The target is the antibiotic biosynthesis monooxygenase from Solirubrobacterales bacterium.

Target sequence: MTITVCVDMEFKPEEIDDVVAGLAAMLPDTRAFDGCLSVHTVQRADDPAHVRLIERWESRAAQERYAAWRAQSPNGLADAFVTPPAFTYFDELPDV

Starting nanobody, numbered sequentially along its chain: QVQLQESGGGLVQAGGSLRLSCAASGRDLPLVQYGWFRQAPGKEREFVTAINLVFGFTNYADSVKGRFTISRDNAKNTAYLQMNSLKPEDTAVYYCAGAVYLVNSDSGEYDYWGQGTQVTVSS

Folding the sequences together gives this model.
Amino acid sequence: MTITVCVDMEFKPEEIDDVVAGLAAMLPDTRAFDGCLSVHTVQRADDPAHVRLIERWESRAAQERYAAWRAQSPNGLADAFVTPPAFTYFDELPDV
Amino acid sequence: QVQLQESGGGLVQAGGSLRLSCAASGRDLPLVQYGWFRQAPGKEREFVTAINLVFGFTNYADSVKGRFTISRDNAKNTAYLQMNSLKPEDTAVYYCAGAVYLVNSDSGEYDYWGQGTQVTVSS
Repeated sequence: MTITVCVDMEFKPEEIDDVVAGLAAMLPDTRAFDGCLSVHTVQRADDPAHVRLIERWESRAAQERYAAWRAQSPNGLADAFVTPPAFTYFDELPDV
Repeated sequence: QVQLQESGGGLVQAGGSLRLSCAASGRDLPLVQYGWFRQAPGKEREFVTAINLVFGFTNYADSVKGRFTISRDNAKNTAYLQMNSLKPEDTAVYYCAGAVYLVNSDSGEYDYWGQGTQVTVSS
């Protein structure tokens, strides 16, 4: 079942340019991962330090394999977070 | 099936230190998030700390900040909880929790739970 995952991230304002550059380097691999349908990255218009990833995956299992793969590799985002990242999972409504 | 096994609990005097381990086994893919929770007698289980392995983020309950440190060893599929400057109010059964997908770190929504290890801090 196709799922959507929203990842909400709040970063230190002084780090946001480096975060955006880091995401630009990281997300092509996410988009290429087997079972990833799309990744859209947005900033809040009223809070540019707030970034949301909107990820579509062919299945929960595909997203789990991606998360396991990513968990084995260091990334540079950890020190930039102000608060813990938040995850929200959605089932897609067909034909709407 | 994932199994989580805690070790390293015991009796320690106030001001002392303990290191808990949580070994994960029984899965082809590694866990992507580990959490530690604790439950004192007559109280509800409470969040202690968590590590998100995808983003590398760690989160701590206010009561343990500066005294406890979560870490992990990727090669051993093991998470650790270093507990320093222990106080009698830290006395509890400590539970390791693990997830195969990302969850909100302080929630009880983890997929797998260990059986717990007792930590007792005497004054």

All structures and changes in binding described here are computed, not measured.

Q: The binder's Val54, in CDR2, rests on the target's Ala67, Arg70 and Ala71, while Asn104, in CDR3, hydrogen-bonds to the target's Phe87 backbone. If V54Y/N104K were adopted, would it be worth keeping?

A: No, predicted binding declines sharply, so the starting design remains the parent for further edits. Tyr54 gains a hydrogen bond to the target's Tyr66, but Lys104 finds no steady partner. Either the bulkier ring or the lost bond to Phe87 could be responsible.

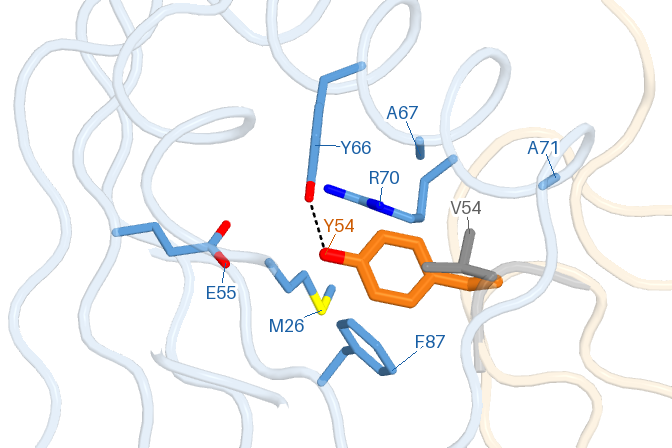
V54Y near the target's Tyr66, Ala67 and Arg70, with the old side chain gray, the new one orange and target residues blue. These views use one predicted model apiece and draw its polar contacts as dashes; the description keeps to bonds found in a majority of the models.

Q: In CDR3, Leu102 lies against the target's Phe87 and makes a backbone hydrogen bond with Tyr89, close to Asn104's bond to the same strand. Does L102I/N104F favour binding or disfavour it?

A: The prediction strongly disfavours it. The mutant has no reliable placement on the target, so its contacts cannot be read. Phenylalanine cannot make asparagine's side-chain hydrogen bond, but the two edits cannot be judged separately.

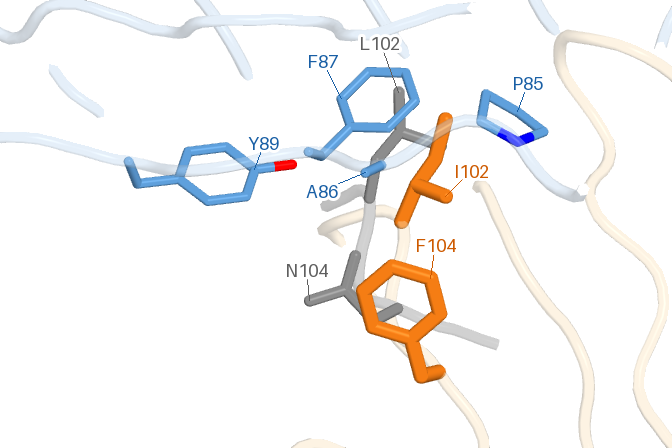
L102I/N104F beside the target's Ala86, Phe87 and Tyr89.

Q: In CDR2, Phe55 sits among the target's Val7, Met9, Leu77, Phe81 and Phe87, and Phe57 covers Phe81, Thr83, Pro84 and Pro85. Would you keep F55W/F57Y or drop it?

A: Keep it; predicted binding improves, and this becomes the parent. Trp55 gives up Val7 but adds the target's Leu23, Met26 and Leu53, while Tyr57 keeps the same partners. The larger ring may fill this hydrophobic pocket better, though neither edit can take the credit alone.

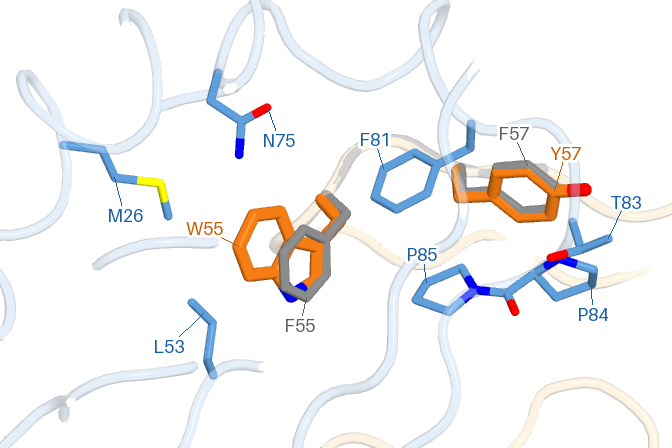
F55W/F57Y with the target's Met26, Leu53, Phe81 and Pro84.

Q: Val100, in CDR3, touches the target's Glu64. Does V100I hurt or help binding?

A: Neither, as modelled, so the parent keeps valine. Ile100 still touches only Glu64, and its extra carbon apparently finds nothing more to bury.

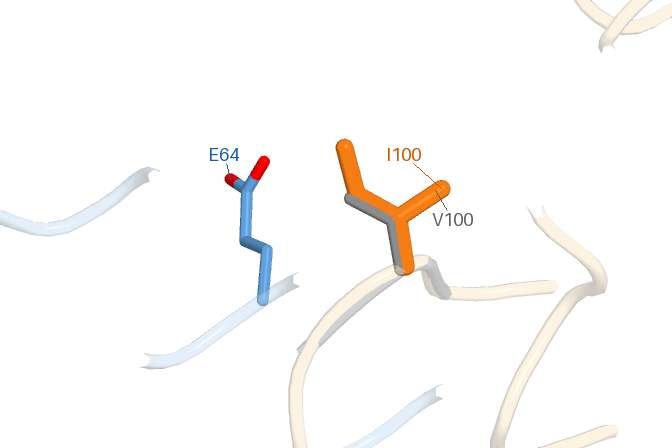
V100I next to the target's Glu64.

Q: Besides leaning on the target's helix at Ala67, Arg70 and Ala71, Val54 has a backbone hydrogen bond with Asn75. What's the likely effect of V54I?

A: Likely a large loss in binding. Ile54 keeps all those contacts, and the binder's Trp55 even gains some with Asn75 and Ala78, so the contacts do not explain the drop. The site may have little room beyond valine.

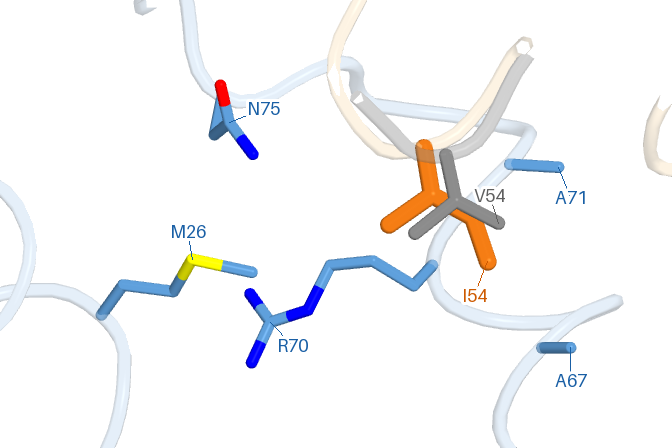
V54I against the target's Ala67, Arg70 and Ala71.

Q: Val54 lies on that helix, and Tyr101, in CDR3, touches the target's Arg60 and Tyr89. Would V54Y/Y101W be worth adopting?

A: No, computed binding declines. Tyr54 reaches the target's Met26 and hydrogen-bonds to Tyr66 but leaves both alanines, while Trp101 keeps the old partners. Even a new salt bridge from the binder's Asp111 to Arg60 does not compensate. Crowding at 54 would fit the earlier mutants, although Trp101 may contribute.

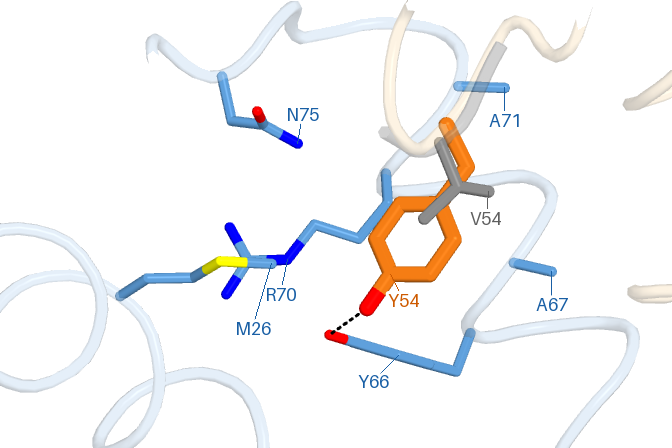
V54Y with the target's Met26, Tyr66 and Arg70.

Q: Leu102 presents a nonpolar side chain to the target's Phe87. Is L102R favourable or unfavourable for binding?

A: It is predicted to be very unfavourable. Arg102 keeps the Phe87 contact and the backbone bond with Tyr89, and adds a salt bridge to the target's Glu55. Partly burying a long, charged side chain may cost more than that pairing repays.

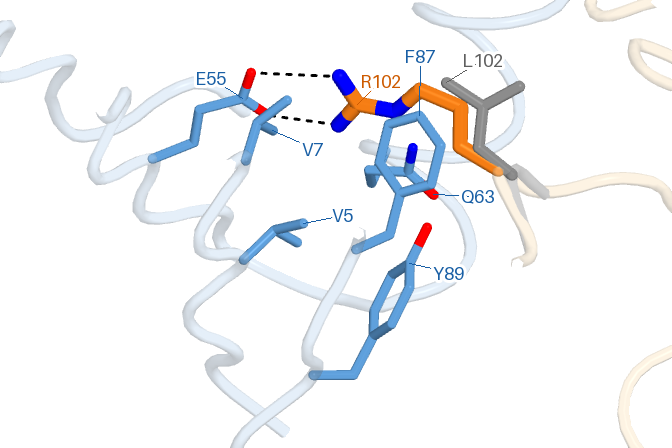
L102R near the target's Glu55, Phe87 and Tyr89.

Q: Asn52, in CDR2, only grazes the target's Pro85 and Phe87, while Tyr101 meets Arg60 and Tyr89. Would you keep or drop N52S/Y101F?

A: Drop it; modelled binding suffers. Ser52 has no lasting contact, Phe101 trades Arg60 for Glu64, and the binder's Leu29 loses the target's Ala68. Tyrosine's hydroxyl may suit these polar surroundings, or Asn52 may support its own loop.

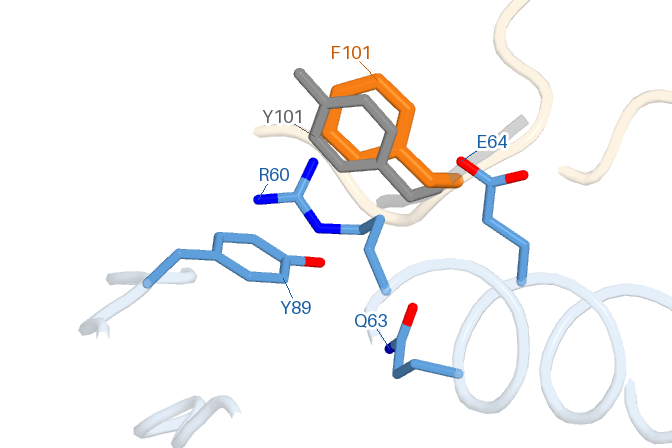
Y101F among the target's Arg60, Glu64 and Tyr89.

Q: Trp55 occupies the target pocket lined by Met9, Leu23, Met26, Leu53, Leu77, Phe81 and Phe87. Does W55I help or hurt?

A: It hurts predicted binding. Ile55 touches only Phe81 and Pro85. It may give up the deep packing without offering anything useful in exchange.

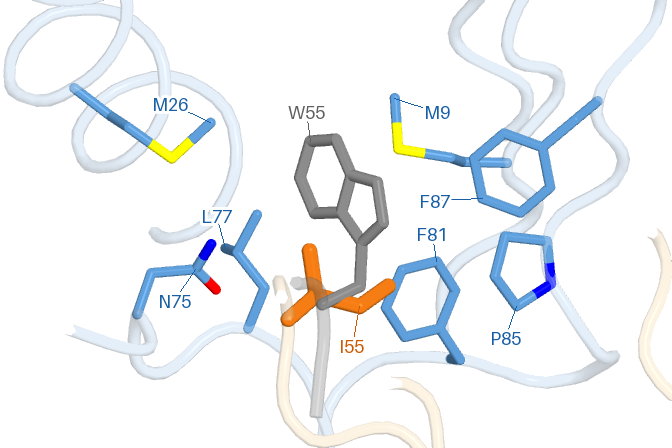
W55I with the target's Met9, Phe81 and Pro85.

Q: The ring of Tyr101 rests against the target's Arg60 and Tyr89. What is Y101R likely to do?

A: It likely brings a gain in binding, and this mutant becomes the parent. Arg101 keeps both partners, despite placing its positive charge near Arg60. The contacts leave the gain unexplained, though the target's nearby Glu64 might offset the repulsion.

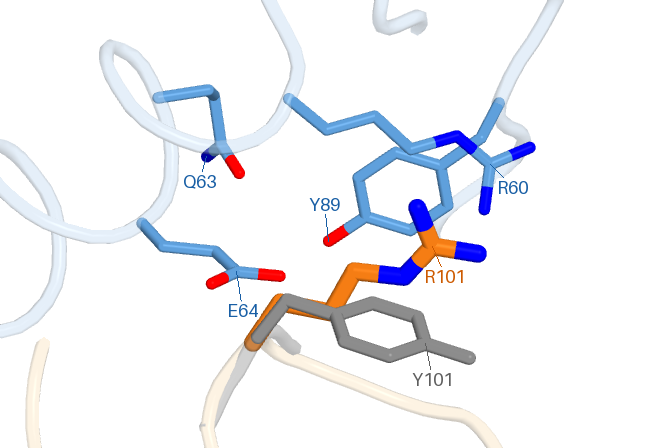
Y101R near the target's Arg60, Glu64 and Tyr89.

Q: With Trp55 in the hydrophobic pocket and Val100 against the target's Glu64, would W55P/V100N be worth keeping?

A: No, predicted binding falls steeply, and no dependable bound arrangement emerges. Proline removes the large ring and constrains the backbone, which could distort CDR2, but Asn100 cannot be cleared of blame.

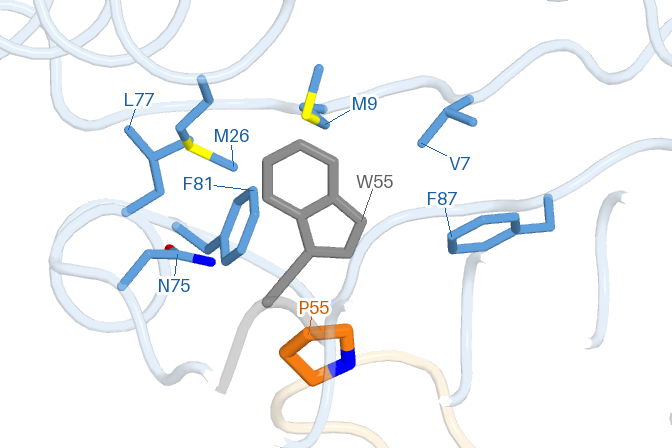
W55P with the target's Met9, Leu77, Phe81 and Phe87.

Q: Leu29, in CDR1, touches the target's Ala68, and Asn104 bonds to the Phe87 backbone. Does L29V/N104D favour or disfavour binding?

A: The prediction disfavours it. Val29 has no stable contact, while Asp104 keeps a hydrogen bond to Phe87. The shorter reach at 29 or the new negative charge at 104 could be the cost.

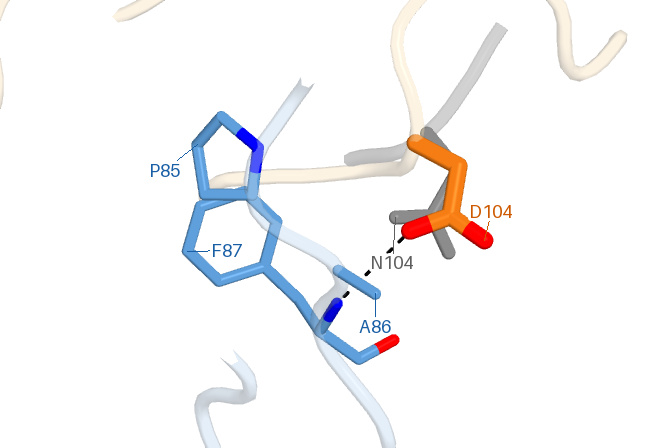
N104D beside the target's Pro85, Ala86 and Phe87.

Q: Asn104 offers its amide to the target's Phe87 backbone. Would you keep N104L or drop it?

A: Drop it; predicted binding suffers badly. Leucine is similar in size but has no side-chain group for hydrogen bonding, and it makes no steady contact. With only this position changed, the polar link looks important.

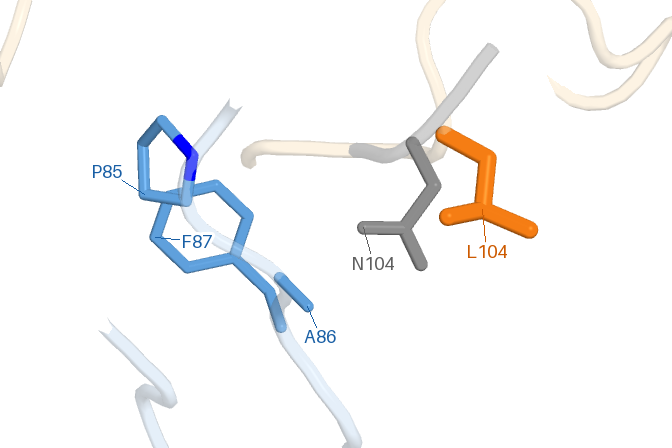
N104L alongside the target's Pro85, Ala86 and Phe87.

Q: The binder's Leu53, in CDR2, touches the target's Ala71, and Leu102 lies on Phe87. Does L53K/L102T hurt or help?

A: It hurts considerably in the model. Both new residues keep the old contacts, but the binder's Val32, Trp55 and Tyr57 each lose one. Replacing two leucines with polar residues may loosen the wider fit, with the share of each unknown.

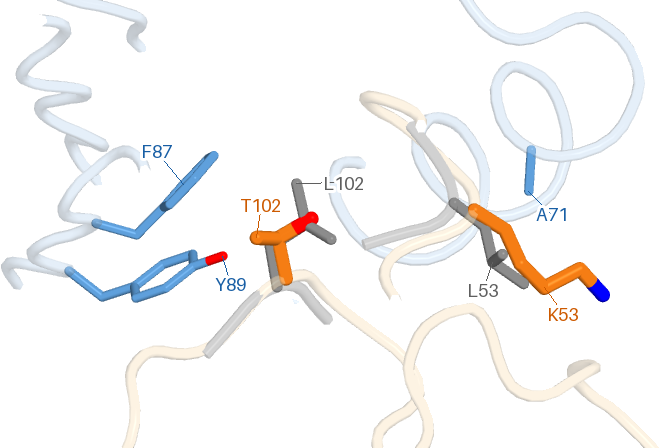
L53K/L102T near the target's Ala71, Phe87 and Tyr89.

Q: Leu29's only target partner is Ala68. What's the likely effect of L29V alone?

A: Likely no real change, and the parent keeps leucine. Both Val29 and the neighbouring Pro30 lose touch with Ala68, so these contacts seem dispensable. That points to N104D as the probable liability in L29V/N104D.

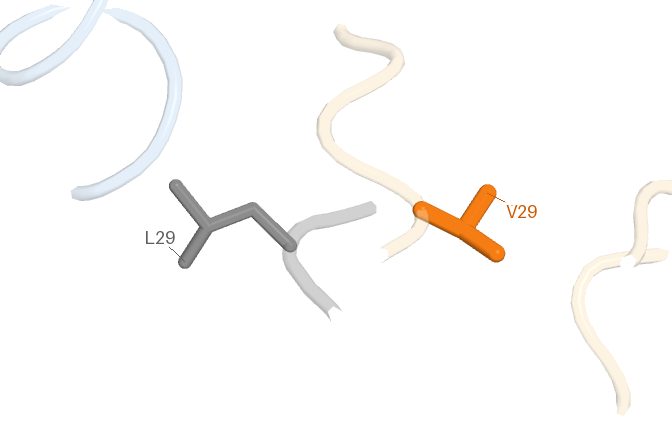
L29V, with the old binder laid onto the new pose and no target residue near enough to draw.

Q: Val32, in CDR1, nestles against the target's Ala67, Ala68 and Ala71. If V32T were adopted, would it be worth keeping?

A: No, binding is expected to decline. Thr32 retains only Ala67. Threonine is shaped much like valine, but it swaps a methyl for a hydroxyl, which probably suits this nonpolar patch poorly.

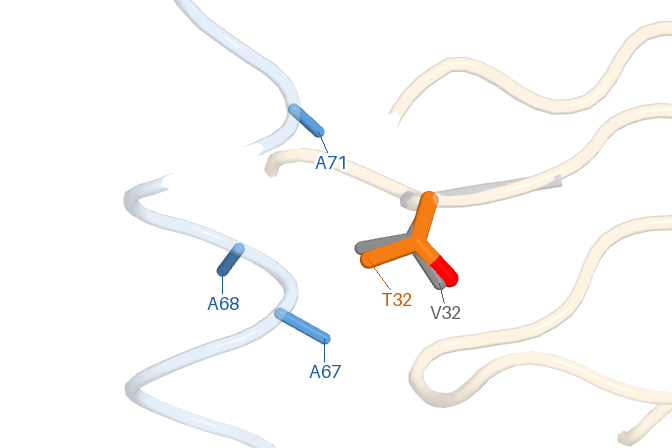
V32T facing the target's Ala67, Ala68 and Ala71.

Q: Leu102 contacts the target's strand at Phe87 and Tyr89. Does L102Y favour binding or disfavour it?

A: It disfavours computed binding. Tyr102 keeps those contacts and adds the target's Val7 and Ala67, while the binder's Trp55 trades Leu23 for Val7. Despite touching more, the ring may fit less comfortably than leucine.

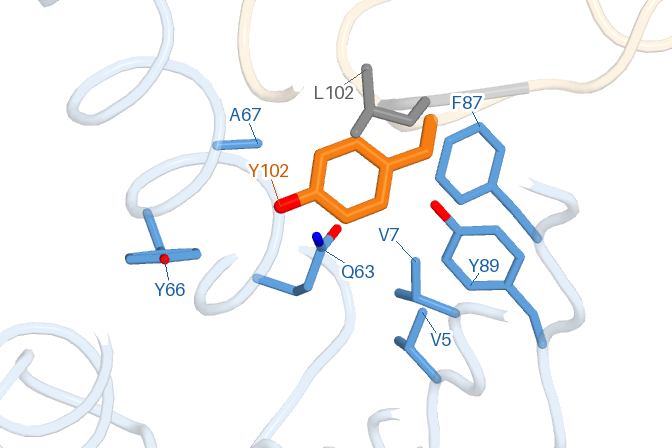
L102Y among the target's Val7, Ala67, Phe87 and Tyr89.

Q: Trp55 touches much of the target's pocket, including Met9, Met26, Leu77 and Phe81. Would you keep W55S or drop it?

A: Either way; predicted binding hardly shifts, and the parent keeps tryptophan. Ser55 packs only against Phe81, but its backbone bonds to that of the target's Ala78, and Val54 now pairs backbone to backbone with Asn75. This rearrangement may make up for the lost packing in a way isoleucine could not.

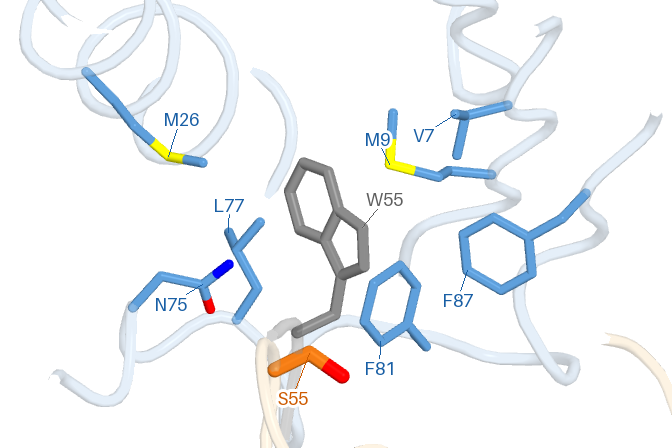
W55S with the target's Asn75, Leu77 and Phe81.

The best design carries F55W/F57Y/Y101R. It is predicted to bind far better than the start, with a confidently modelled interface.

Final sequence: QVQLQESGGGLVQAGGSLRLSCAASGRDLPLVQYGWFRQAPGKEREFVTAINLVWGYTNYADSVKGRFTISRDNAKNTAYLQMNSLKPEDTAVYYCAGAVRLVNSDSGEYDYWGQGTQVTVSS

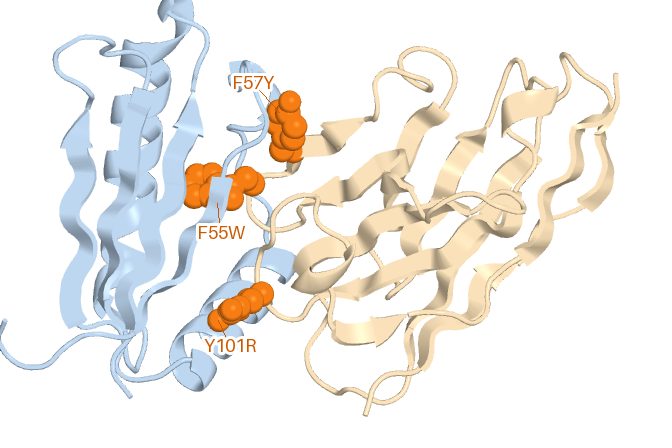
The whole final complex, with the target pale blue, the binder pale orange and the changed side chains as orange spheres.

The predictions favour small nonpolar side chains against the target's helix around Ala67 and Ala71: valine at binder positions 32 and 54, avoiding a hydroxyl at 32 and extra bulk at 54. They favour Trp55 in the hydrophobic pocket together with Tyr57 over Phe81 and Pro84. Serine at 55 does about as well, whereas isoleucine does not, so a large ring is not the only option.

Along the target's strand at Phe87 and Tyr89, they favour arginine at 101, leucine at 102 and a neutral, hydrogen-bonding asparagine at 104. Every mutant that altered 102 or 104 fared worse, while positions 29 and 100 tolerate a conservative swap. Added contacts, even a salt bridge, are no reason by themselves to expect tighter binding.